A phenylalanine on a strand is the most distinctive residue of this site on a MarR-family DNA-binding transcriptional regulator. It lies among aliphatic side chains, with a serine-bearing loop nearby and a lysine and an arginine toward the other side.

Target sequence: MNETTVIGSTFEISQRILLMLNTLSDMQLDEHQIAAIDFISIYAADFNILDENLHGYGNYRFSEYPARKTLISNALKQLILCRYVTLAANSSGFTYAITDSGKAFIHKIHNNYAKEYAIAVKAVIGQFEGADFKDMYQEIIRIINLSTKEMTLNE

Starting minibinder sequence: NDDDLSEEEIQAKKEELAKTANKLIKALKNPKATEKELIELAREFFKALRELPSDINIDELEEEVLAKIQAIIDSGGGDLSELLVLLMDIWAQ

This is the structural model for those sequences.
């Protein structure tokens, strides 16, 4: 697998999710939590969690949030097919966890982006106790609304 | 007809569905699970699924899942992760 060559693809998102699940290996996360954590982590400066956004400051960076949910779902399927991620069911759906094979794979990745993403994930969880989706979603919506208002006013 | 089920009854049936799903998932990850065991667990999952309101053809989905189990085992396969993805798709229904 080519671990560093594609950004914005299913490969990139799959690697971020695996890094997240490795970083949070003691947690059971559902798809909505994973999508929220990923979004906040790549734009952590917008959420006043870190000093810089991993994915920059493009004017339309937040318009992709609904599309990211589909990309997260497809990435999780790919990770399961690779046996890097496994799932468990509850009455609301599935939660996901990294496997020993997934951990072995992620430990081979040694680049600065991977280190910074893991730091961002830890910082996000420090702000949102228990990865509570309601709290994360409310903050995501607040930041999206603020960004949209600022863009409109600066036109 | 799903009009007769209360929210509490639907929640209880979803919990039972999750229990059958977890048994199947555990068996799919077990390299010593037999084809017979996997088929029985899959049938329990679909029995629980039929208790919930649905517009999909559950008989066809069950036939597809059972055929995939048999095909994977017959090919000497140890990679049942396609079935895990299929469970994700079925549950999203």
């Amino acid at each position: 697998m080519n671990e560093t060559t594609v950004i914005g693809s299913t490969f990139e998102i799959s690697q971020r999710i695996l890094l997240m699940l490795n970083t949070l290996s003691d947690m059971q996360l559902d798809e909505h939590q994973i999508a929220a954590i990923d979004f906040i982590s790549i734009y952590a400066a917008d959420f006043n969690i870190l000093d810089e956004n991993l994915h920059g400051y493009g004017n339309y960076r937040f318009s992709e949030y609904p599309a990211r949910k589909t990309l997260i779902s497809n990435a999780l399927k790919q990770l399961i097919l690779c046996r890097y991620v496994t799932l468990a069911a509850n009455s609301s759906g599935f939660t996901y966890a990294i496997t020993d094979s997934g951990k072995a794979f992620i430990h081979k990745i040694h680049n600065n982006y991977a280190k910074e993403y893991a730091i961002a994930v830890k910082a996000v969880i420090g702000q949102f106790e228990g990865a509570d989706f309601k709290d994360m979603y409310q903050e995501i919506i607040r930041i999206i609304n603020l960004s949209t208002k600022e863009m409109t006013l600066n036109e | 007809n799903d009009d007769d089920l209360s929210e509490e009854e639907i929640q209880a049936k979803k919990e039972e569905l999750a229990k059958t799903a977890n048994k199947l998932i555990k068996a799919l990850k077990n390299p010593k699970a037999t084809e017979k065991e996997l088929i029985e667990l899959a049938r329990e999952f679909f029995k629980a699924l039929r208790e919930l309101p649905s517009d999909i053809n559950i008989d066809e989905l069950e036939e597809e899942v059972l055929a995939k189990i048999q095909a994977i085992i017959d090919s000497g396969g140890g990679d049942l992760s396609e079935l895990l993805v299929l469970l994700m798709d079925i549950w999203a229904q």

All structures and effects described here are unverified predictions from a structural model. The starting binder met the target mainly through helices 1 and 4, and each mutant was built on the running best and compared with it.

The first mutant combined D79M, S81M and L84W. Binder Asp79 had formed a salt bridge with target Arg83, Ser81 had hydrogen-bonded to the backbone of target Leu81, and Leu84 had rested on target Ile80. With these changes, binding was likely to be much poorer. No reliable pose emerged, perhaps because polar anchors were lost as bulk was added.

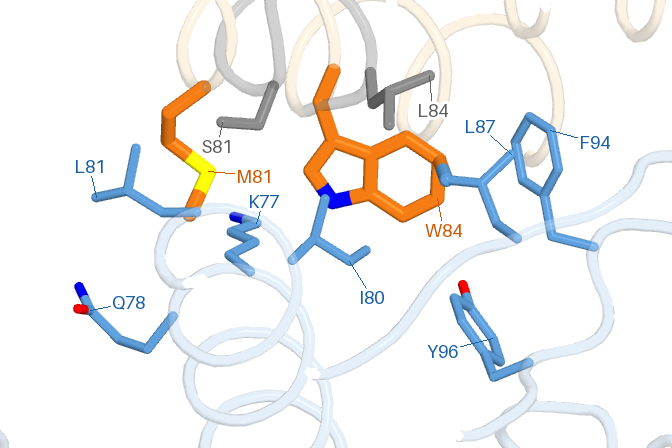
L84W and S81M near target Ile80, Leu81 and Leu87, with old side chains gray, new ones orange and target residues blue. Each close-up shows one of several predicted models, with close polar atoms joined by dashes; the discussion ignores those that don't recur across predictions.

K14Y, A18F and K29T altered helix 1, where Lys14 had touched target Ser91, Ala18 had met target Ala89 and Asn90, and Lys29 had hydrogen-bonded to target Thr86. This set was predicted to worsen binding greatly. The complex became uncertain, possibly in part because threonine could not match lysine's reach.

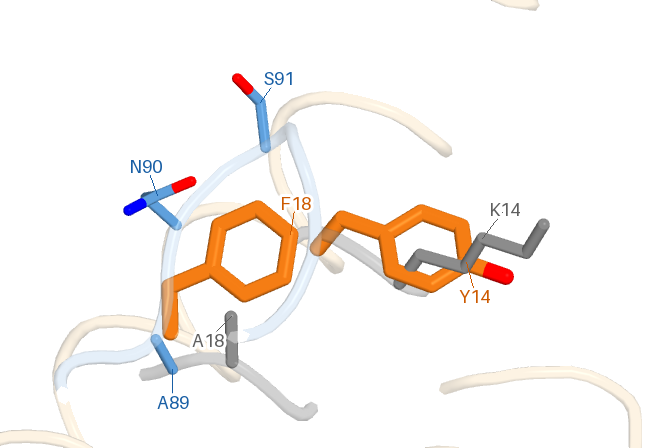
A18F and K14Y near target Ala89, Asn90 and Ser91.

A18F was then paired with A48S and L84F. Binder Ala18 had lain against target Ala89 and Asn90, and Leu84 against target Ile80, while Ala48 in helix 2 had no lasting contact. Their modeled effect was to strengthen binding, and this mutant became the running best. Phe18 covered target Ser91, Ser92, Gly93 and Phe94, while Phe84 reached both Ile80 and Leu87 of the target. Binder Lys29 gained a hydrogen bond to the target Leu87 backbone, although Gln11 and Asn22 lost their hydrogen bonds. The rings plausibly buried more surface, but neither was tested alone.

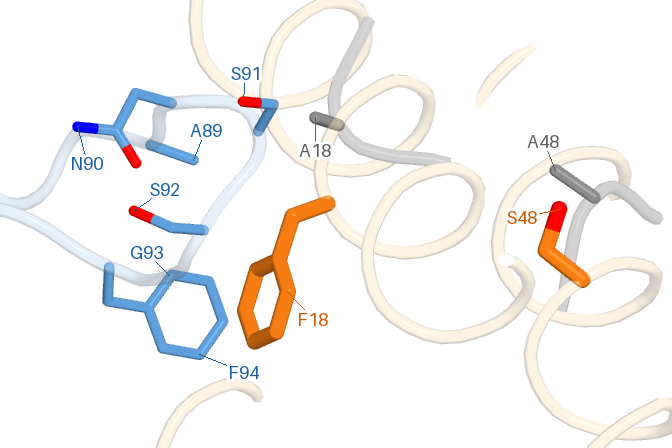
A18F and A48S, with target Ser91, Ser92, Gly93 and Phe94.

D79E, V85E and M88R replaced the binder's partner for target Arg83 and the helix 4 residues lying over target Lys77 and Ile80. Val85 had also touched target Leu81, and Met88 target Leu87 and Tyr96. The combination was likely a major setback. No dependable pose remained, suggesting that this largely nonpolar patch tolerated buried charges poorly.

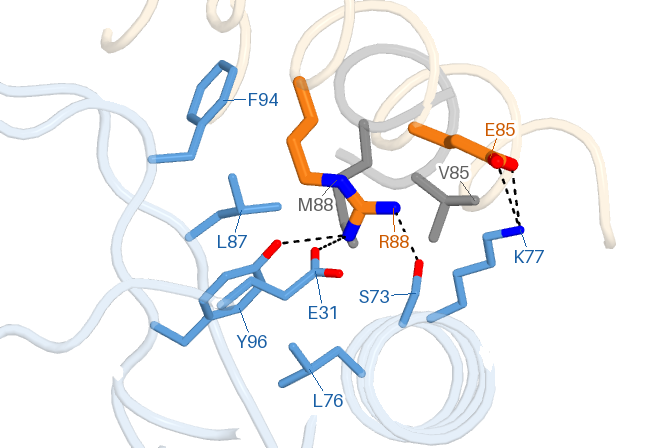
M88R and V85E near target Lys77, Leu87 and Tyr96.

In the N22H, I25V, L87Y mutant, binder Asn22 had contacted target Ala89, Ile25 had spanned target Leu87, Ala88 and Phe94, and binder Leu87 had met target Leu87. In the model, it looked like a long step backward. Its placement was unresolved; shrinking one side chain while enlarging others may have spoiled the fit against the strands.

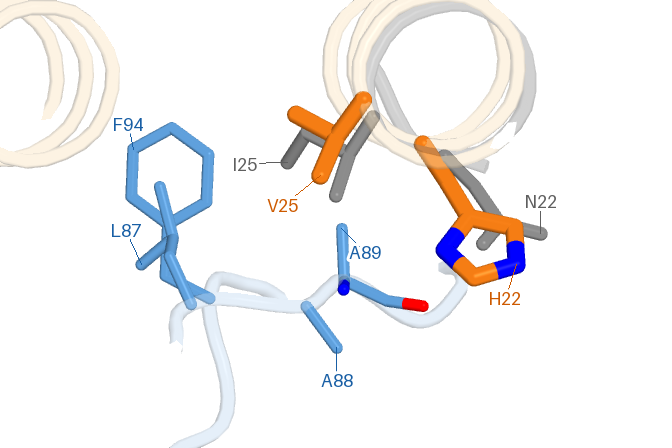
N22H and I25V overlaid on the earlier pose, near target Leu87, Ala88, Ala89 and Phe94.

E15D, F18Y and A21I changed the binder ring covering target Ser91 to Phe94 and its helix 1 neighbors. Glu15 had grazed target Ser91, and Ala21 target Ala89 and Phe94. As modeled, the changes severely impaired binding. Binder Ile21 and Met88 reached target Phe94, but Ile25 lost it and Tyr18 kept only target Ser91. The larger Ile21 may have displaced its neighbors.

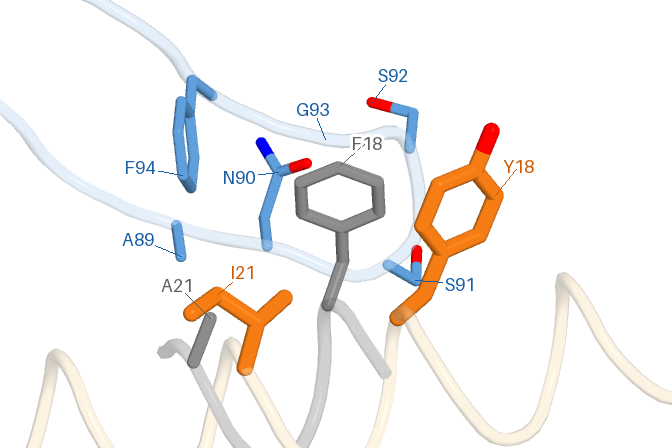
F18Y and A21I near target Ala89, Ser91 and Phe94.

A21P, D79V and L87D affected the binder's light contact with target Ala89 and Phe94, its salt bridge to target Arg83, and its contact with target Leu87, respectively. Binding was expected to be far poorer. The model found no convincing complex. Proline may have distorted helix 1, and aspartate probably suited the nonpolar surface badly.

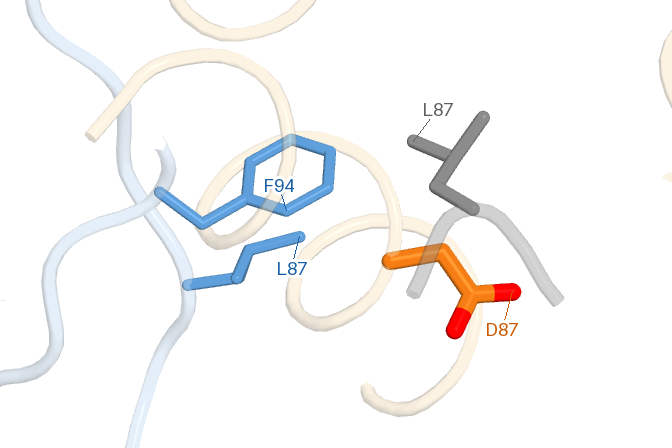
L87D overlaid on the earlier pose, near target Leu87 and Phe94.

Next came F18W, K29E and D89N. Binder Phe18 had covered target Ser91 to Phe94, Lys29 had hydrogen-bonded to target Thr86 and Leu87, and Asp89 had paired with target Lys77. Together they were predicted to worsen binding sharply, leaving no trustworthy pose. Glutamate cannot ordinarily donate lysine's hydrogen bonds, nor can asparagine form a salt bridge, so the tryptophan was not necessarily responsible.

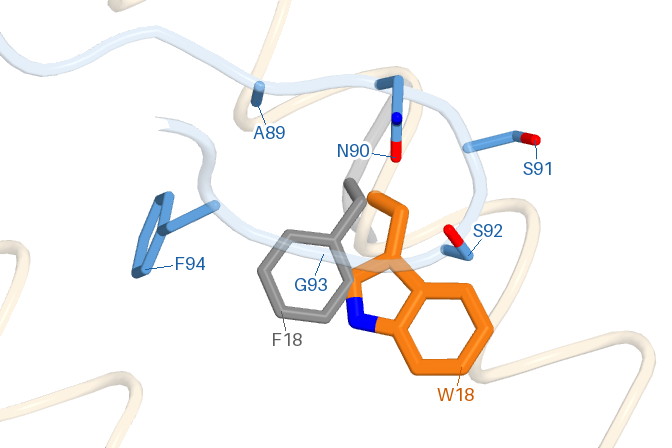
F18W overlaid on the earlier pose, near target Ser91 to Phe94.

F18Y, D79N and S81K altered binder contacts with target Ser91 to Phe94, with Arg83, and with Ile80 and Leu81, respectively. Their computed effect was to weaken binding considerably. No pose was well defined. Removing an acid and adding a lysine near target Arg83 may have been electrostatically unfavorable.

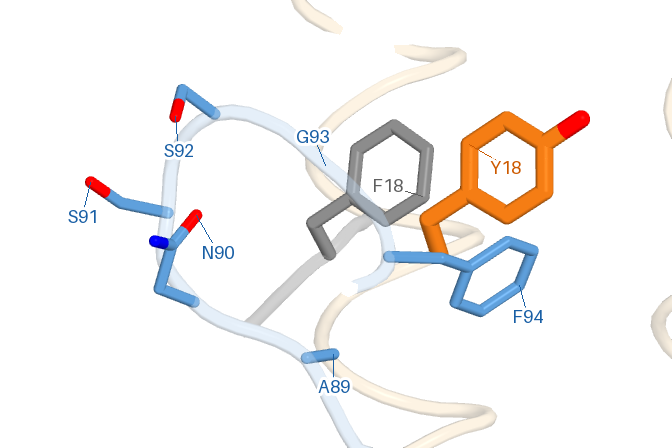
F18Y overlaid on the earlier pose, near target Ser92, Gly93 and Phe94.

E15D, F18A and K68A involved binder Glu15, which had brushed target Ser91, the ring over target Ser91 to Phe94, and Lys68 in helix 3, which had no regular partner. The set was likely a severe setback. The binder had no assured placement, and removal of the ring was the most plausible cause.

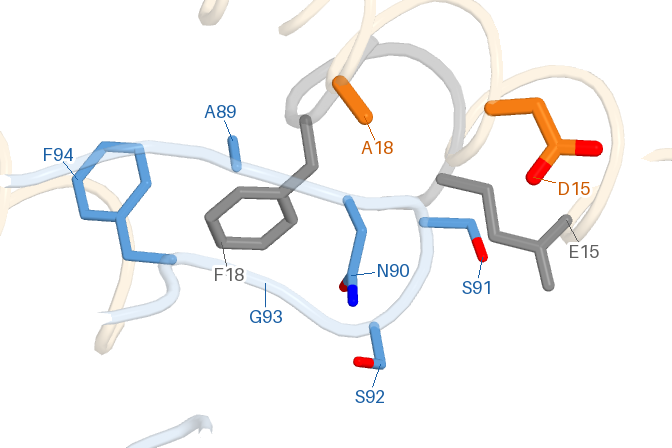
F18A and E15D near target Ser91, Gly93 and Phe94.

L41K, I56Q and L80A replaced nonpolar binder residues in helix 2 and the loops, none in sustained contact with the target. This mutant looked like an improvement in the model and became the running best. The new residues also stayed off the target, while binder Ser81 gained a hydrogen bond to the target Ile80 backbone. Any benefit was presumably indirect.

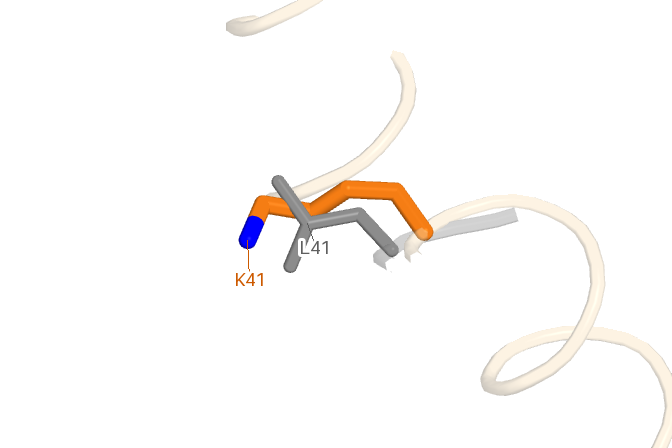
L41K, with no target residue close enough to be drawn.

E15A, V85T and L87V followed. Binder Glu15 and Leu87 had lightly touched target Ser91 and Phe94, respectively, and Val85 had sat against target Lys77, Ile80 and Leu81. The changes appeared to impair predicted binding greatly, and the pose became unreliable. Threonine has valine's shape, but its hydroxyl may have been costly to bury.

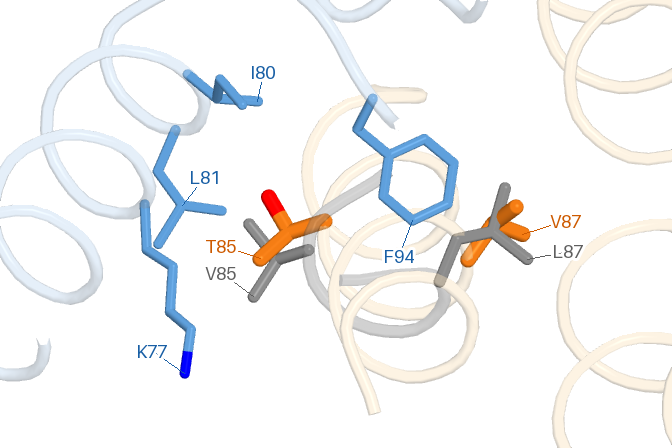
V85T and L87V overlaid on the earlier pose, near target Lys77, Ile80, Leu81 and Phe94.

K14Y, I25V and S81A changed a binder lysine skimming target Ser91, the isoleucine on target Leu87, Ala88 and Phe94, and the serine bonded to the target Ile80 backbone. With them, binding was likely to be much poorer. Binder Tyr14 found no stable partner, Ala81 lacked the hydrogen bond, and both Val25 and Phe18 fell short of target Phe94. Binder Leu87 gained contact there, but apparently did not compensate.

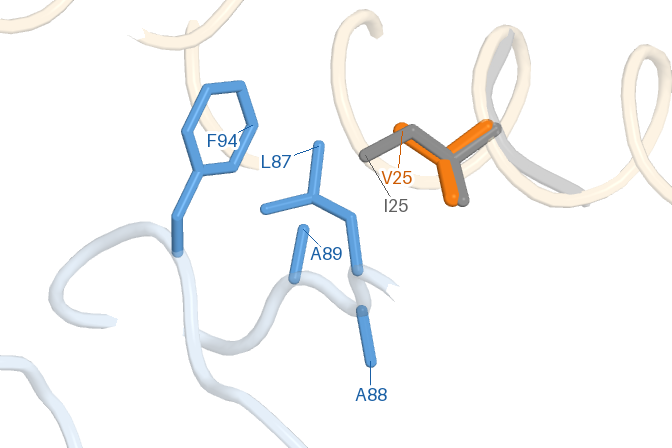
I25V near target Leu87, Ala88 and Phe94.

L61Y and L66I in helix 3 were combined with L83I in helix 4; none of these leucines had consistently touched the target. The set was predicted to improve binding and became the running best. The replacements likewise made no steady contact. Binder Leu87 settled against target Phe94 and Met88 left target Ile80, but these shifts did not clearly explain the gain.

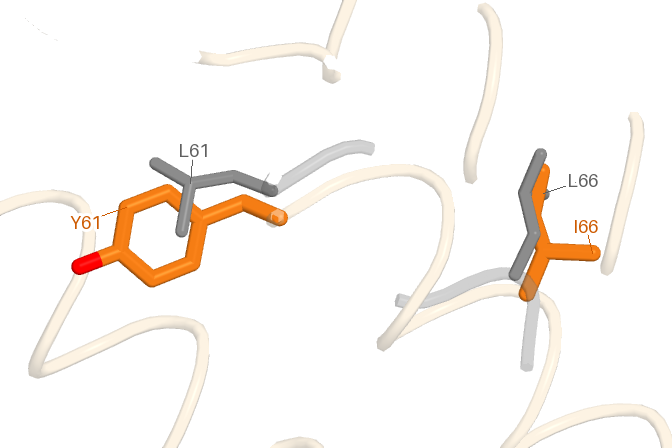
L61Y and L66I, with no target residue close enough to be drawn.

E15R, F18Y and F84S replaced binder residues resting on target Ser91, on Ser91 to Phe94, and on Ile80 and Leu87, respectively. Their modeled effect was to weaken binding markedly. Tyr18 kept the phenylalanine's contacts and added target Asn90, but Arg15 lost target Ser91 and Ser84 lost target Ile80. The missing ring at binder position 84 therefore seemed a likelier cause than the tyrosine.

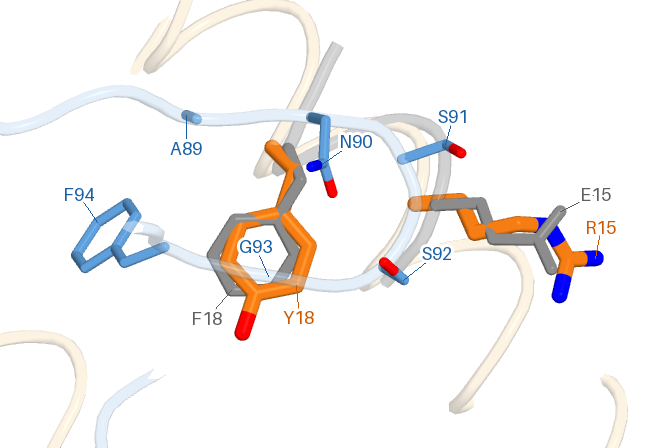
F18Y and E15R near target Asn90, Ser91 and Phe94.

I25L, K29I and D79K altered binder Ile25, on target Leu87, Ala88 and Phe94; Lys29, bonded to target Thr86 and Leu87; and Asp79, paired with target Arg83. This was likely a large setback. No credible pose was obtained, probably because isoleucine offered no side-chain hydrogen bonds and lysine faced a like charge.

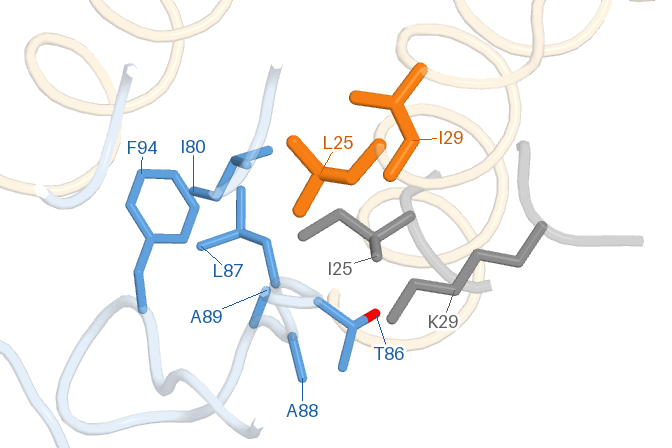
I25L and K29I overlaid on the earlier pose, near target Thr86, Leu87 and Phe94.

The best design overall carried A18F, L41K, A48S, I56Q, L61Y, L66I, L80A, L83I and L84F. It had a confidently modeled interface and was predicted to bind far better than the start.

Its sequence: NDDDLSEEEIQAKKEELFKTANKLIKALKNPKATEKELIEKAREFFKSLRELPSDQNIDEYEEEVIAKIQAIIDSGGGDASEIFVLLMDIWAQ

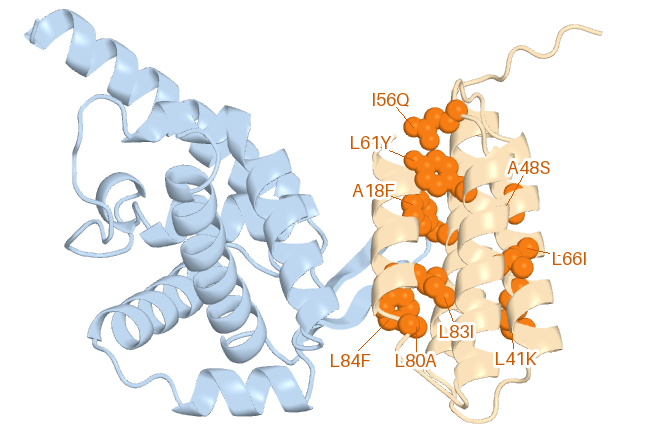
The whole final complex, with the target pale blue, the binder pale orange and changed side chains as orange spheres.

The predictions favored a binder with phenylalanine at 18, over target Ser91 to Phe94, and at 84, against target Ile80 and Leu87. Binder Ile25, Val85, Leu87, Met88 and Trp91 completed the nonpolar face. Around it, the favored designs kept Lys29 and Ser81 for hydrogen bonds to the target's strand and helix, and Asp79 and Asp89 for salt bridges to target Arg83 and Lys77. The predictions disfavored mutants that put charged or polar groups on the nonpolar face, shortened its side chains, enlarged binder Ala21 or removed the polar anchors. Because every mutant combined several changes, these preferences remained inferences.